The target is a putative pterin-4-alpha-carbinolamine dehydratase, and the binder was a nanobody.

Target sequence: MSHKLTGSARETALAGLPGWTDVPGRNAMTKSFKFADFNAAFGFMTRVALAAEKANHHPEWFNVYNRVEVILSTHDSGGVTDKDIALAQFMESVSGG

Starting nanobody: QVQLVESGGGLVQAGGSLRLSCAASGFTVGEATMGWYRQAPGKEREFVAAILGIMGSIYYADSVKGRFTISRDNAKNTVYLQMNSLKPEDTAVYYCAVKLYLDLGGKRAQEYWGQGTQVTVSS

Backbone model:
């Protein structure tokens, strides 16, 4: 069972993820990704989708052309957990290429 | 330059309505995370409402849910807060704010705030 990150644990996790911020009014974290073109954005989403399915943990996300807007939260836990942090870290690892 | 200019505040009786506007320049409202916040005298600034990015997801503080509505007009580059059924406890300075990402990939974020507009709700 994943536990919600609170207090300093949450602050530390987000400090390691530049560009990720809390969603105002919801226990969730968000980042907007901007790519050079649609191929890069869709490739990013495809690579993330495979990792998300393997982890059985999926983002709320939206794509328009070269933009991907992401929201992460663990619905069963009511907020951000280590699963969300891990998926965000993976997104960062593949967003550059 | 990024600028946010709030307007529409004023004095209103309890049960009344006001519509706040936040005119933005220096960025595209429809692509940004825009929020309304408020601060009553002697209290911490608190979240009121937000509208996120291109997707346009909307979030409200519990204290205003069902009474306040955030919206935006991308053609006018403006965000609105429709405040209905106002209560004396809604009395505060209301601020709009934006978080912008400065790089491709969104690794650096910067927050910008307006000067605020006073809302006073009399009983």
């Amino acid at each position: 069972m994943s536990h919600k990150l609170t207090g300093s644990a949450r602050e530390t996790a987000l400090a390691g993820l530049p560009g990720w911020t809390d969603v105002p009014g919801r226990n969730a974290m968000t980042k907007s990704f901007k790519f050079a073109d649609f191929n890069a954005a869709f490739g990013f989403m495809t690579r993330v989708a495979l990792a998300a399915e393997k982890a059985n943990h999926h983002p709320e996300w939206f794509n328009v052309y070269n933009r991907v807007e992401v929201i992460l939260s663990t619905h069963d836990s009511g907020g951000v957990t280590d699963k969300d942090i891990a998926l965000a870290q993976f997104m960062e690892s593949v967003s550059g290429g | 330059q990024v600028q946010l200019v709030e307007s529409g505040g004023g004095l209103v009786q309890a049960g009344g309505s006001l519509r706040l506007s936040c005119a933005a320049s220096g960025f595209t409202v429809g692509e940004a995370t825009m929020g309304w916040y408020r601060q009553a005298p002697g209290k911490e600034r608190e979240f009121v409402a937000a509208i996120l990015g291109i997707m346009g997801s909307i979030y409200y503080a519990d204290s205003v849910k069902g009474r306040f509505t955030i919206s935006r007009d991308n053609a006018k580059n403006t965000v609105y807060l429709q405040m209905n059924s106002l209560k004396p406890e809604d009395t505060a300075v209301y601020y709009c704010a934006v978080k912008l990402y400065l790089d491709l990939g969104g690794k650096r974020a910067q927050e910008y705030w307006g000067q605020g507009t006073q809302v006073t709700v009399s009983s």

The site spanned the target's P18–R26 loop, the strand residues T30–K34, F62, V64, R67, E69 and I71, and the helix residue E92. Numbering runs sequentially along each chain, without an antibody scheme. All structures and binding outcomes here were predicted by computation, and none was measured. Each round mutated the nanobody and was compared with the template, the best design up to then.

## Round 1: Y101→K

Y101 in CDR3 lay against the target's G19. With lysine there, the design ranked worse. The model could not place it confidently, so the cause is uncertain, but a flexible chain may have been a poor substitute for a flat ring against glycine.

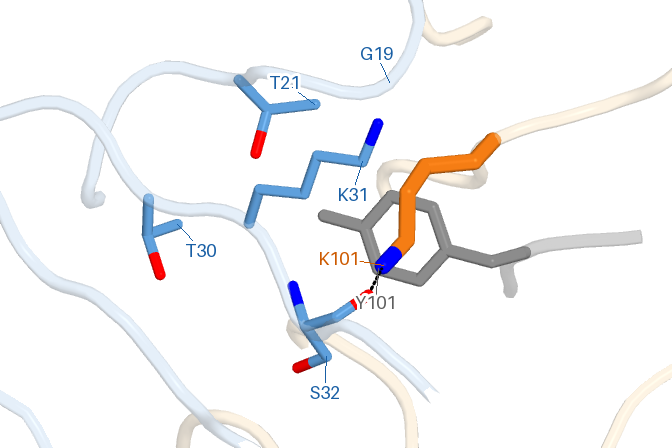
Y101→K near target G19, K31 and S32, with the old side chain gray, the new one orange and target residues blue. Dashes in these pictures mark polar contacts in a single prediction; the text follows the consensus of the predictions, so the two can differ.

## Round 2: G53→S, G105→R, G106→E

G53 in CDR2 grazed the target's E69; in CDR3, G106 grazed P18 and G105 had no lasting contact. The ranking hardly moved, and the template stayed. S53 hydrogen-bonded to target S32 and E69, perhaps only replacing their bonds to water, while R105 and E106 added no contacts.

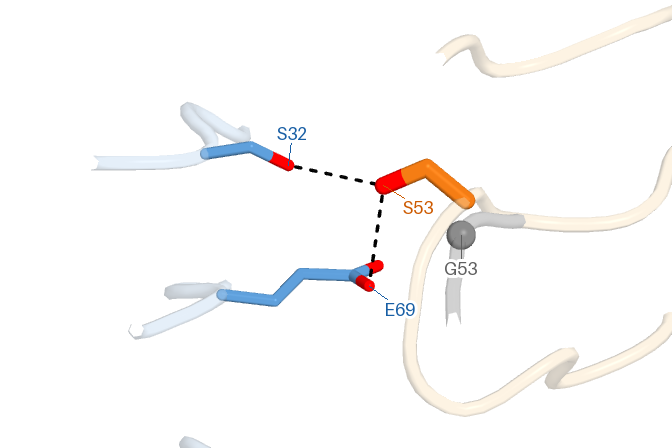
G53→S beside target S32 and E69.

## Round 3: Y59→F, K99→Q

Y59 in CDR2 rested on the target's V23 and R26 and hydrogen-bonded to R26, while K99 in CDR3 touched T21. The pair was predicted to bind more weakly. No reliable pose emerged, and the loss of the hydroxyl could not be separated from the loss of the charge.

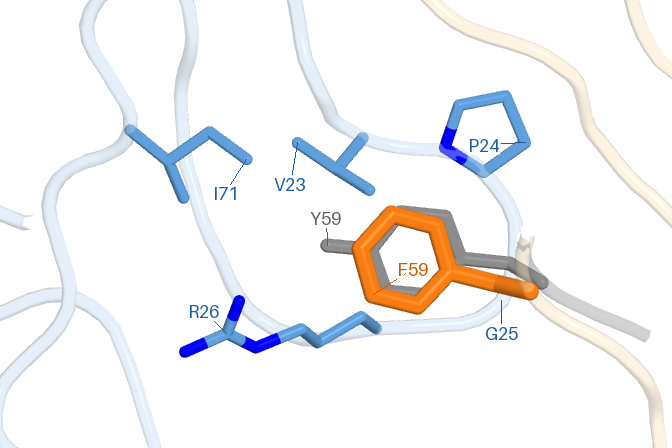
Y59→F near target V23 and R26.

## Round 4: L52→Y, Y59→V

Both CDR2 residues touched the target's V23, and Y59 also held R26. By the model, this variant was less likely to bind. Its placement was uncertain; either added bulk at 52 or shorter reach at 59 could have been responsible.

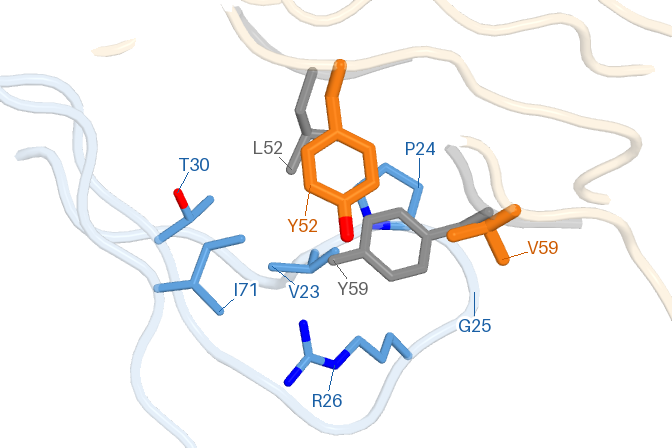
L52→Y and Y59→V near target V23, P24 and R26.

## Round 5: S57→T, Y59→F, G106→R

S57 in CDR2 brushed the target's I71, Y59 lay on V23 and R26, and G106 brushed P18. The combination ranked worse and gave no dependable pose. Y59→F had now appeared in two setbacks, though never alone.

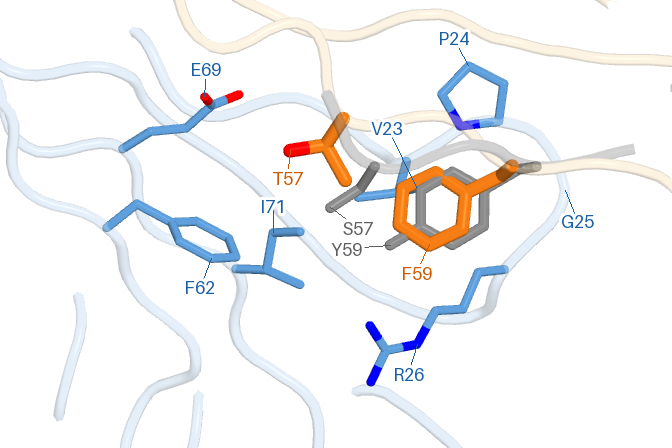
Y59→F and S57→T near target V23, R26 and I71.

## Round 6: M55→I

M55 in CDR2 packed against the target's F62 and made a backbone hydrogen bond to E69. Predicted binding weakened. The pose was unresolved, but isoleucine branches next to the backbone and may have disturbed the shape of this loop.

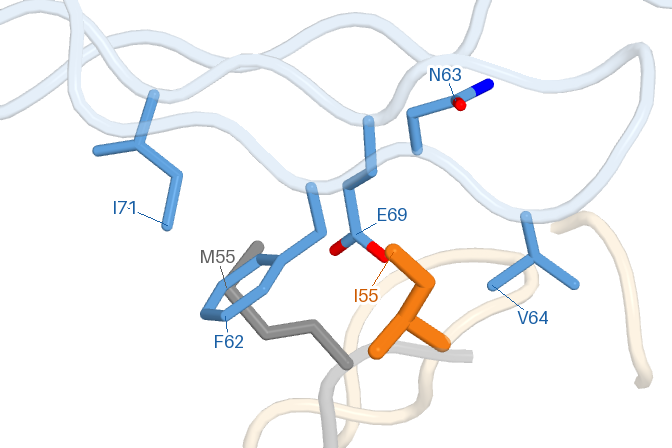
M55→I near target F62, E69 and I71.

## Round 7: L104→P

L104 in CDR3 had no persistent contact with the target. The proline variant ranked far better and became the template.

P104 stayed off the target too, but hydrogen bonds appeared around it: K99 to target T21, Y101 to the S32 backbone, and the G106 backbone to K31. Proline restricts backbone rotation, so it probably held CDR3 in a shape that suited the site.

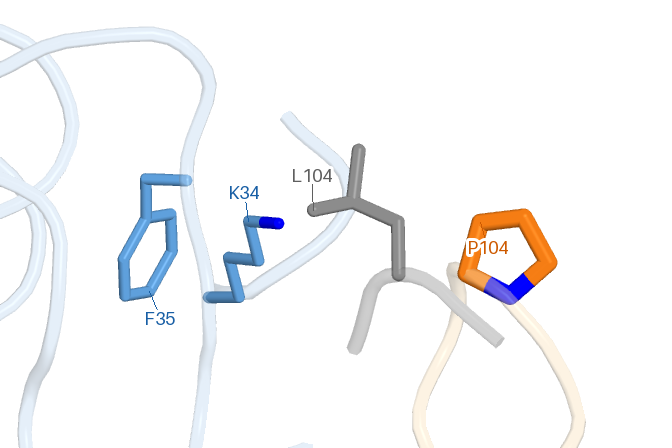
L104→P with target K34 and F35.

## Round 8: Y101→W

Y101 now packed on the target's G19, K31 and S32 and hydrogen-bonded to the backbones of G19 and S32. Tryptophan made the design far less likely to bind, by the model.

W101 touched only P18 and G19, and the new bonds from K99 and G106 vanished as well. The larger ring, lacking a hydroxyl, apparently unsettled this version of CDR3.

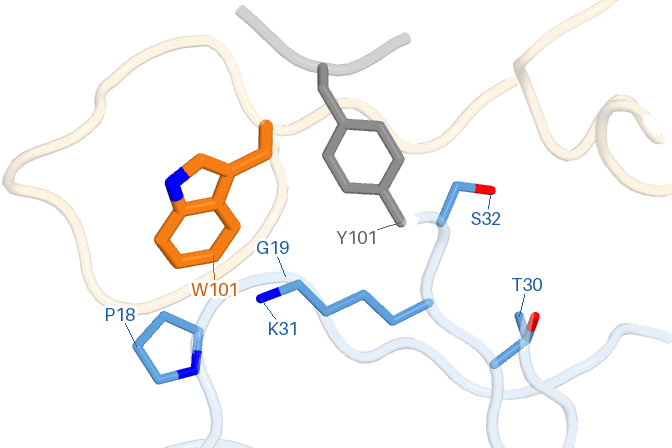
Y101→W near target P18, G19, K31 and S32.

## Round 9: M55→R, K107→R, A109→I

M55 covered the target's F62, E69 and I71. In CDR3, A109 skimmed T21, while K107 touched P18, bonded backbone to backbone with G19, and formed a salt bridge with E92 close to the like-charged K31. Together the mutations were predicted to bind more tightly and were carried forward.

I109 packed on G19 and T21, although K99 lost T21. R55 kept F62 and the backbone bond to E69. R107 kept P18 and G19 but left both E92 and K31. Added nonpolar contact or reduced repulsion may have helped, but no mutation was tested alone.

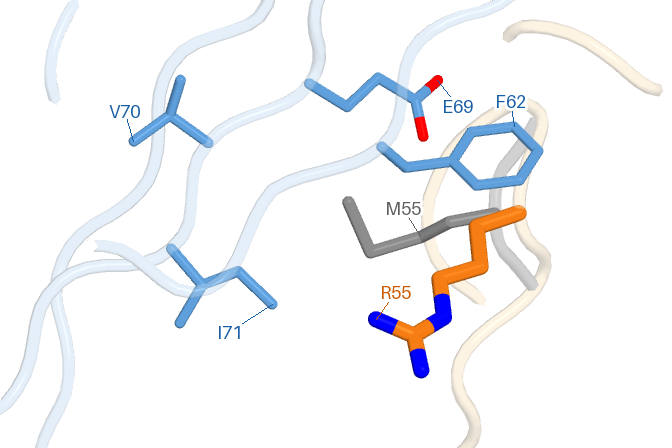
M55→R near target F62, E69 and I71.

## Round 10: T33→I, G106→H

T33 in CDR1 made no regular target contact, and G106 offered only its backbone bond to K31. This design ranked better and replaced the template.

I33 reached the target's P24. H106 kept the K31 bond, hydrogen-bonded to the S32 backbone and lay against S32 and K34. K99 regained T21 and bonded to the D22 backbone, while I109 lost G19. Both new side chains plausibly filled unused space, and either could have driven the gain.

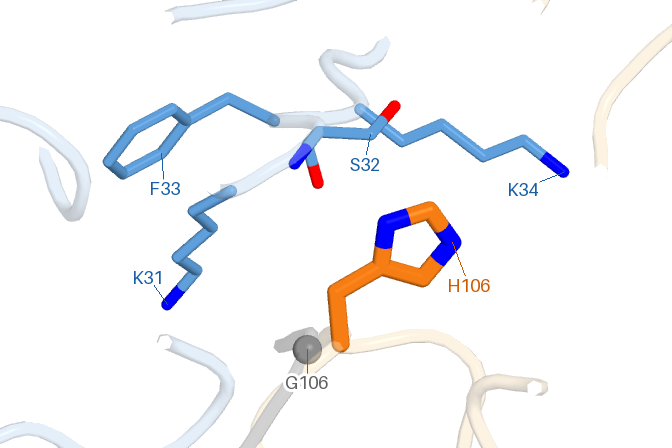
G106→H along target K31, S32 and K34.

## Round 11: I54→S, Y101→W, I109→V

I54 in CDR2 packed on the target's F62, R67 and E69, with a backbone bond to E69. Y101 held G19 and S32, and I109 touched T21. Predicted binding was essentially unchanged, so the mutations were dropped.

S54 traded packing on R67 and E69 for hydrogen bonds, and V109 touched G19 and T21. Unlike in round 8, W101 bonded to the G19 backbone and packed on K31 and S32, suggesting that its fit depended on the surrounding residues.

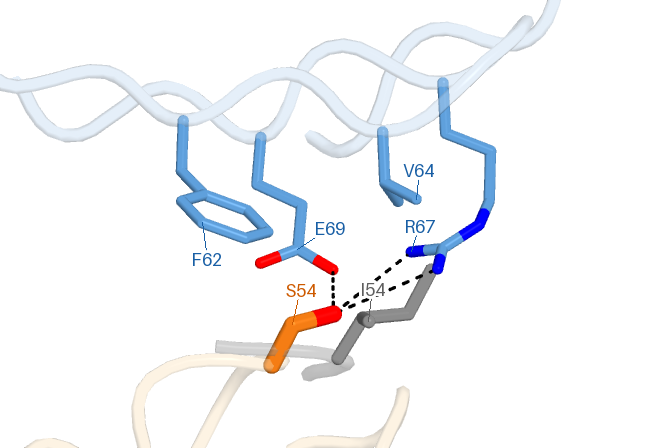
I54→S near target F62, R67 and E69.

## Round 12: I54→T, R55→Y

Both residues packed on the target's F62 and bonded through their backbones to E69; I54 also leaned on R67 and E69. The variant ranked level with the template, which was retained. Both replacements preserved the F62 and backbone contacts, and T54 hydrogen-bonded to R67 and E69. Those conserved contacts seemed to matter more than side-chain polarity.

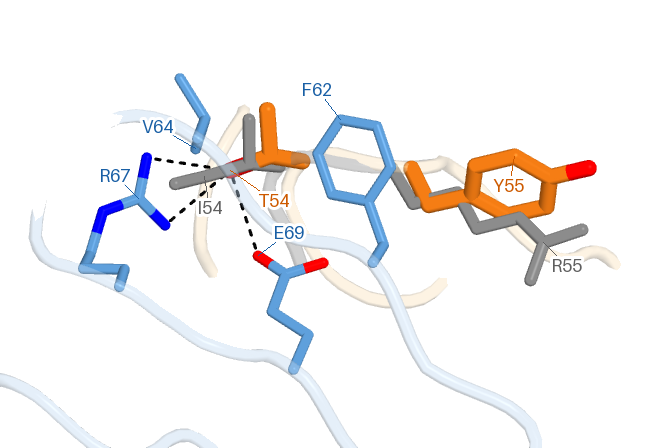
I54→T and R55→Y near target F62, R67 and E69.

## Round 13: Y59→E

Y59 still lay on the target's V23 and R26, but no longer made the hydrogen bond. Glutamate left the design about as likely to bind, by the model, and was not kept. E59 touched only R26, without a salt bridge. This template evidently did not need the ring, and the contacts left the earlier setbacks involving this position unexplained.

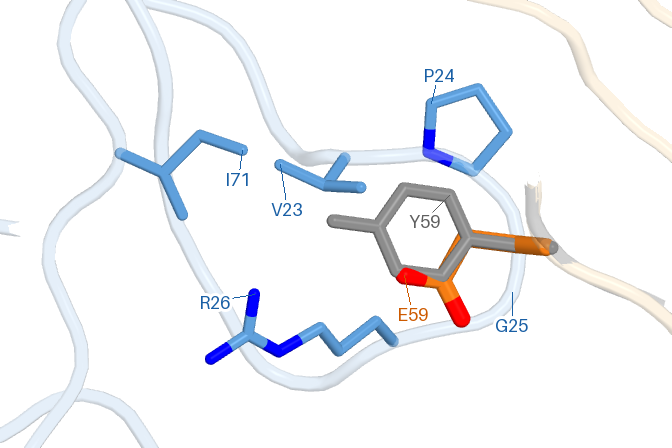
Y59→E near target V23 and R26.

## Round 14: L52→Y

L52 sat against the target's V23 and P24. Tyrosine, this time alone, ranked worse. Y52 kept V23 but exchanged P24 for I71, and R55 lost its backbone bond to E69. The bulkier ring may have nudged CDR2 away from the strand.

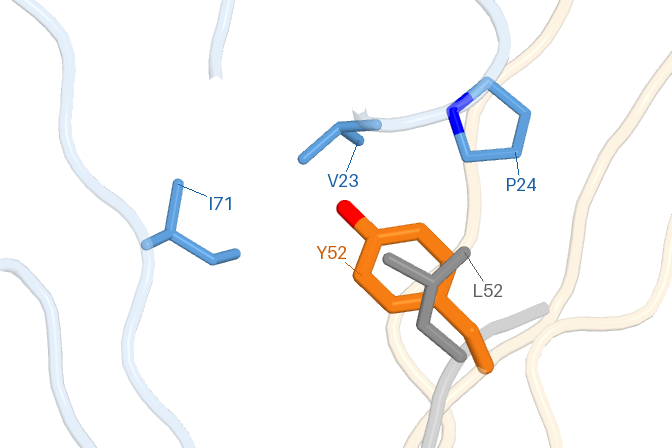
L52→Y among target V23, P24 and I71.

## Round 15: L52→D

The same leucine, resting on target V23 and P24, became aspartate. The design was predicted to bind far more weakly. D52 made no lasting contact, I54 and R55 lost their backbone bonds to E69, and K99 lost its bond to D22. A short, charged side chain probably could not cover this nonpolar patch, leaving CDR2 unsupported.

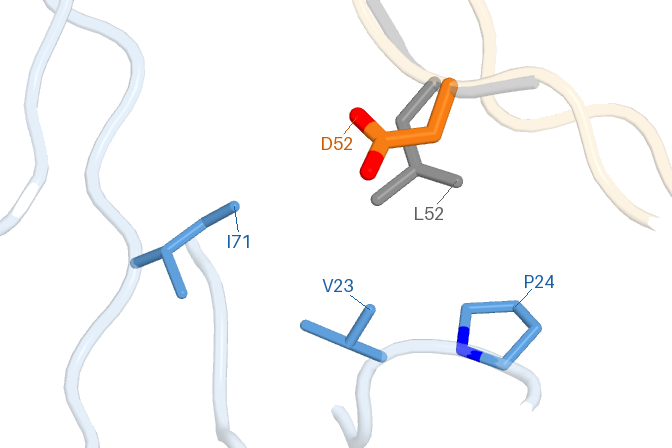
L52→D among target V23, P24 and I71.

## Round 16: I33→M

I33 packed against the target's P24. Methionine made little difference to the ranking, and the template stood. M33 touched T21 instead and I109 regained G19, while L52 lost V23 and H106 lost its packing on S32. The gains and losses may have balanced.

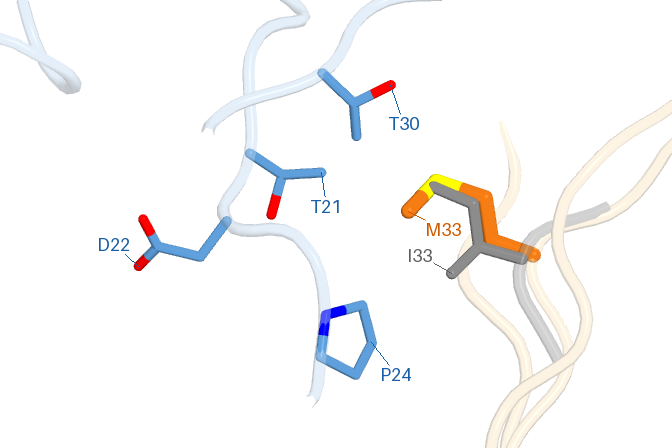
I33→M near target T21 and P24.

## What the predictions favored

The best design was the round 10 template, carrying T33→I, M55→R, L104→P, G106→H, K107→R and A109→I. It ranked far better than the start, with a confidently modelled interface.

Final nanobody: QVQLVESGGGLVQAGGSLRLSCAASGFTVGEAIMGWYRQAPGKEREFVAAILGIRGSIYYADSVKGRFTISRDNAKNTVYLQMNSLKPEDTAVYYCAVKLYLDPGHRRIQEYWGQGTQVTVSS

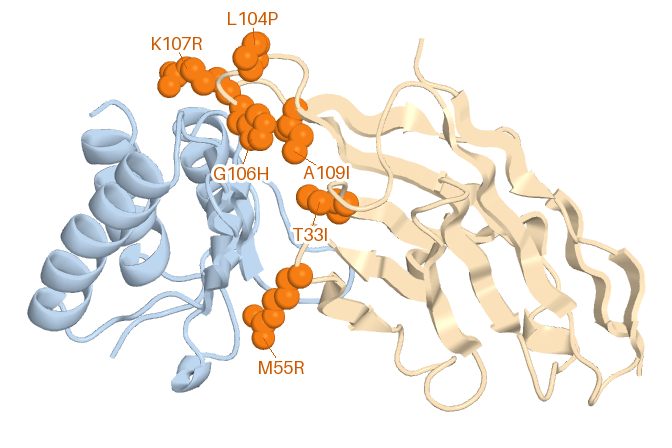
The final complex, with the target pale blue, the nanobody pale orange and side chains that differ from the start as orange spheres.

The predictions favored nonpolar cover for the target's V23–G25 stretch, supplied by the nanobody's I33, F47, A50 and L52. Leucine suited position 52 better than a larger ring or, especially, an acid. Positions 54 and 55 served by packing on target F62 and making backbone bonds to E69. Small polar residues were tolerated at 54, as were long or aromatic ones without a beta branch at 55. Nearby, the nanobody's E31 paired with target R67.

In CDR3, the clearest single gain came from proline at 104, outside the contact surface. Tyrosine was the most dependable choice at 101, bridging the target's G19 and S32 backbones. K99 and I109 met T21, H106 lay along K31–K34, and R107 held P18 and G19.

By the model, the substitutions to avoid were tyrosine or aspartate at 52, isoleucine at 55 and lysine at 101, while tryptophan at 101 was risky. Extra side-chain hydrogen bonds to target E69 brought no evident benefit.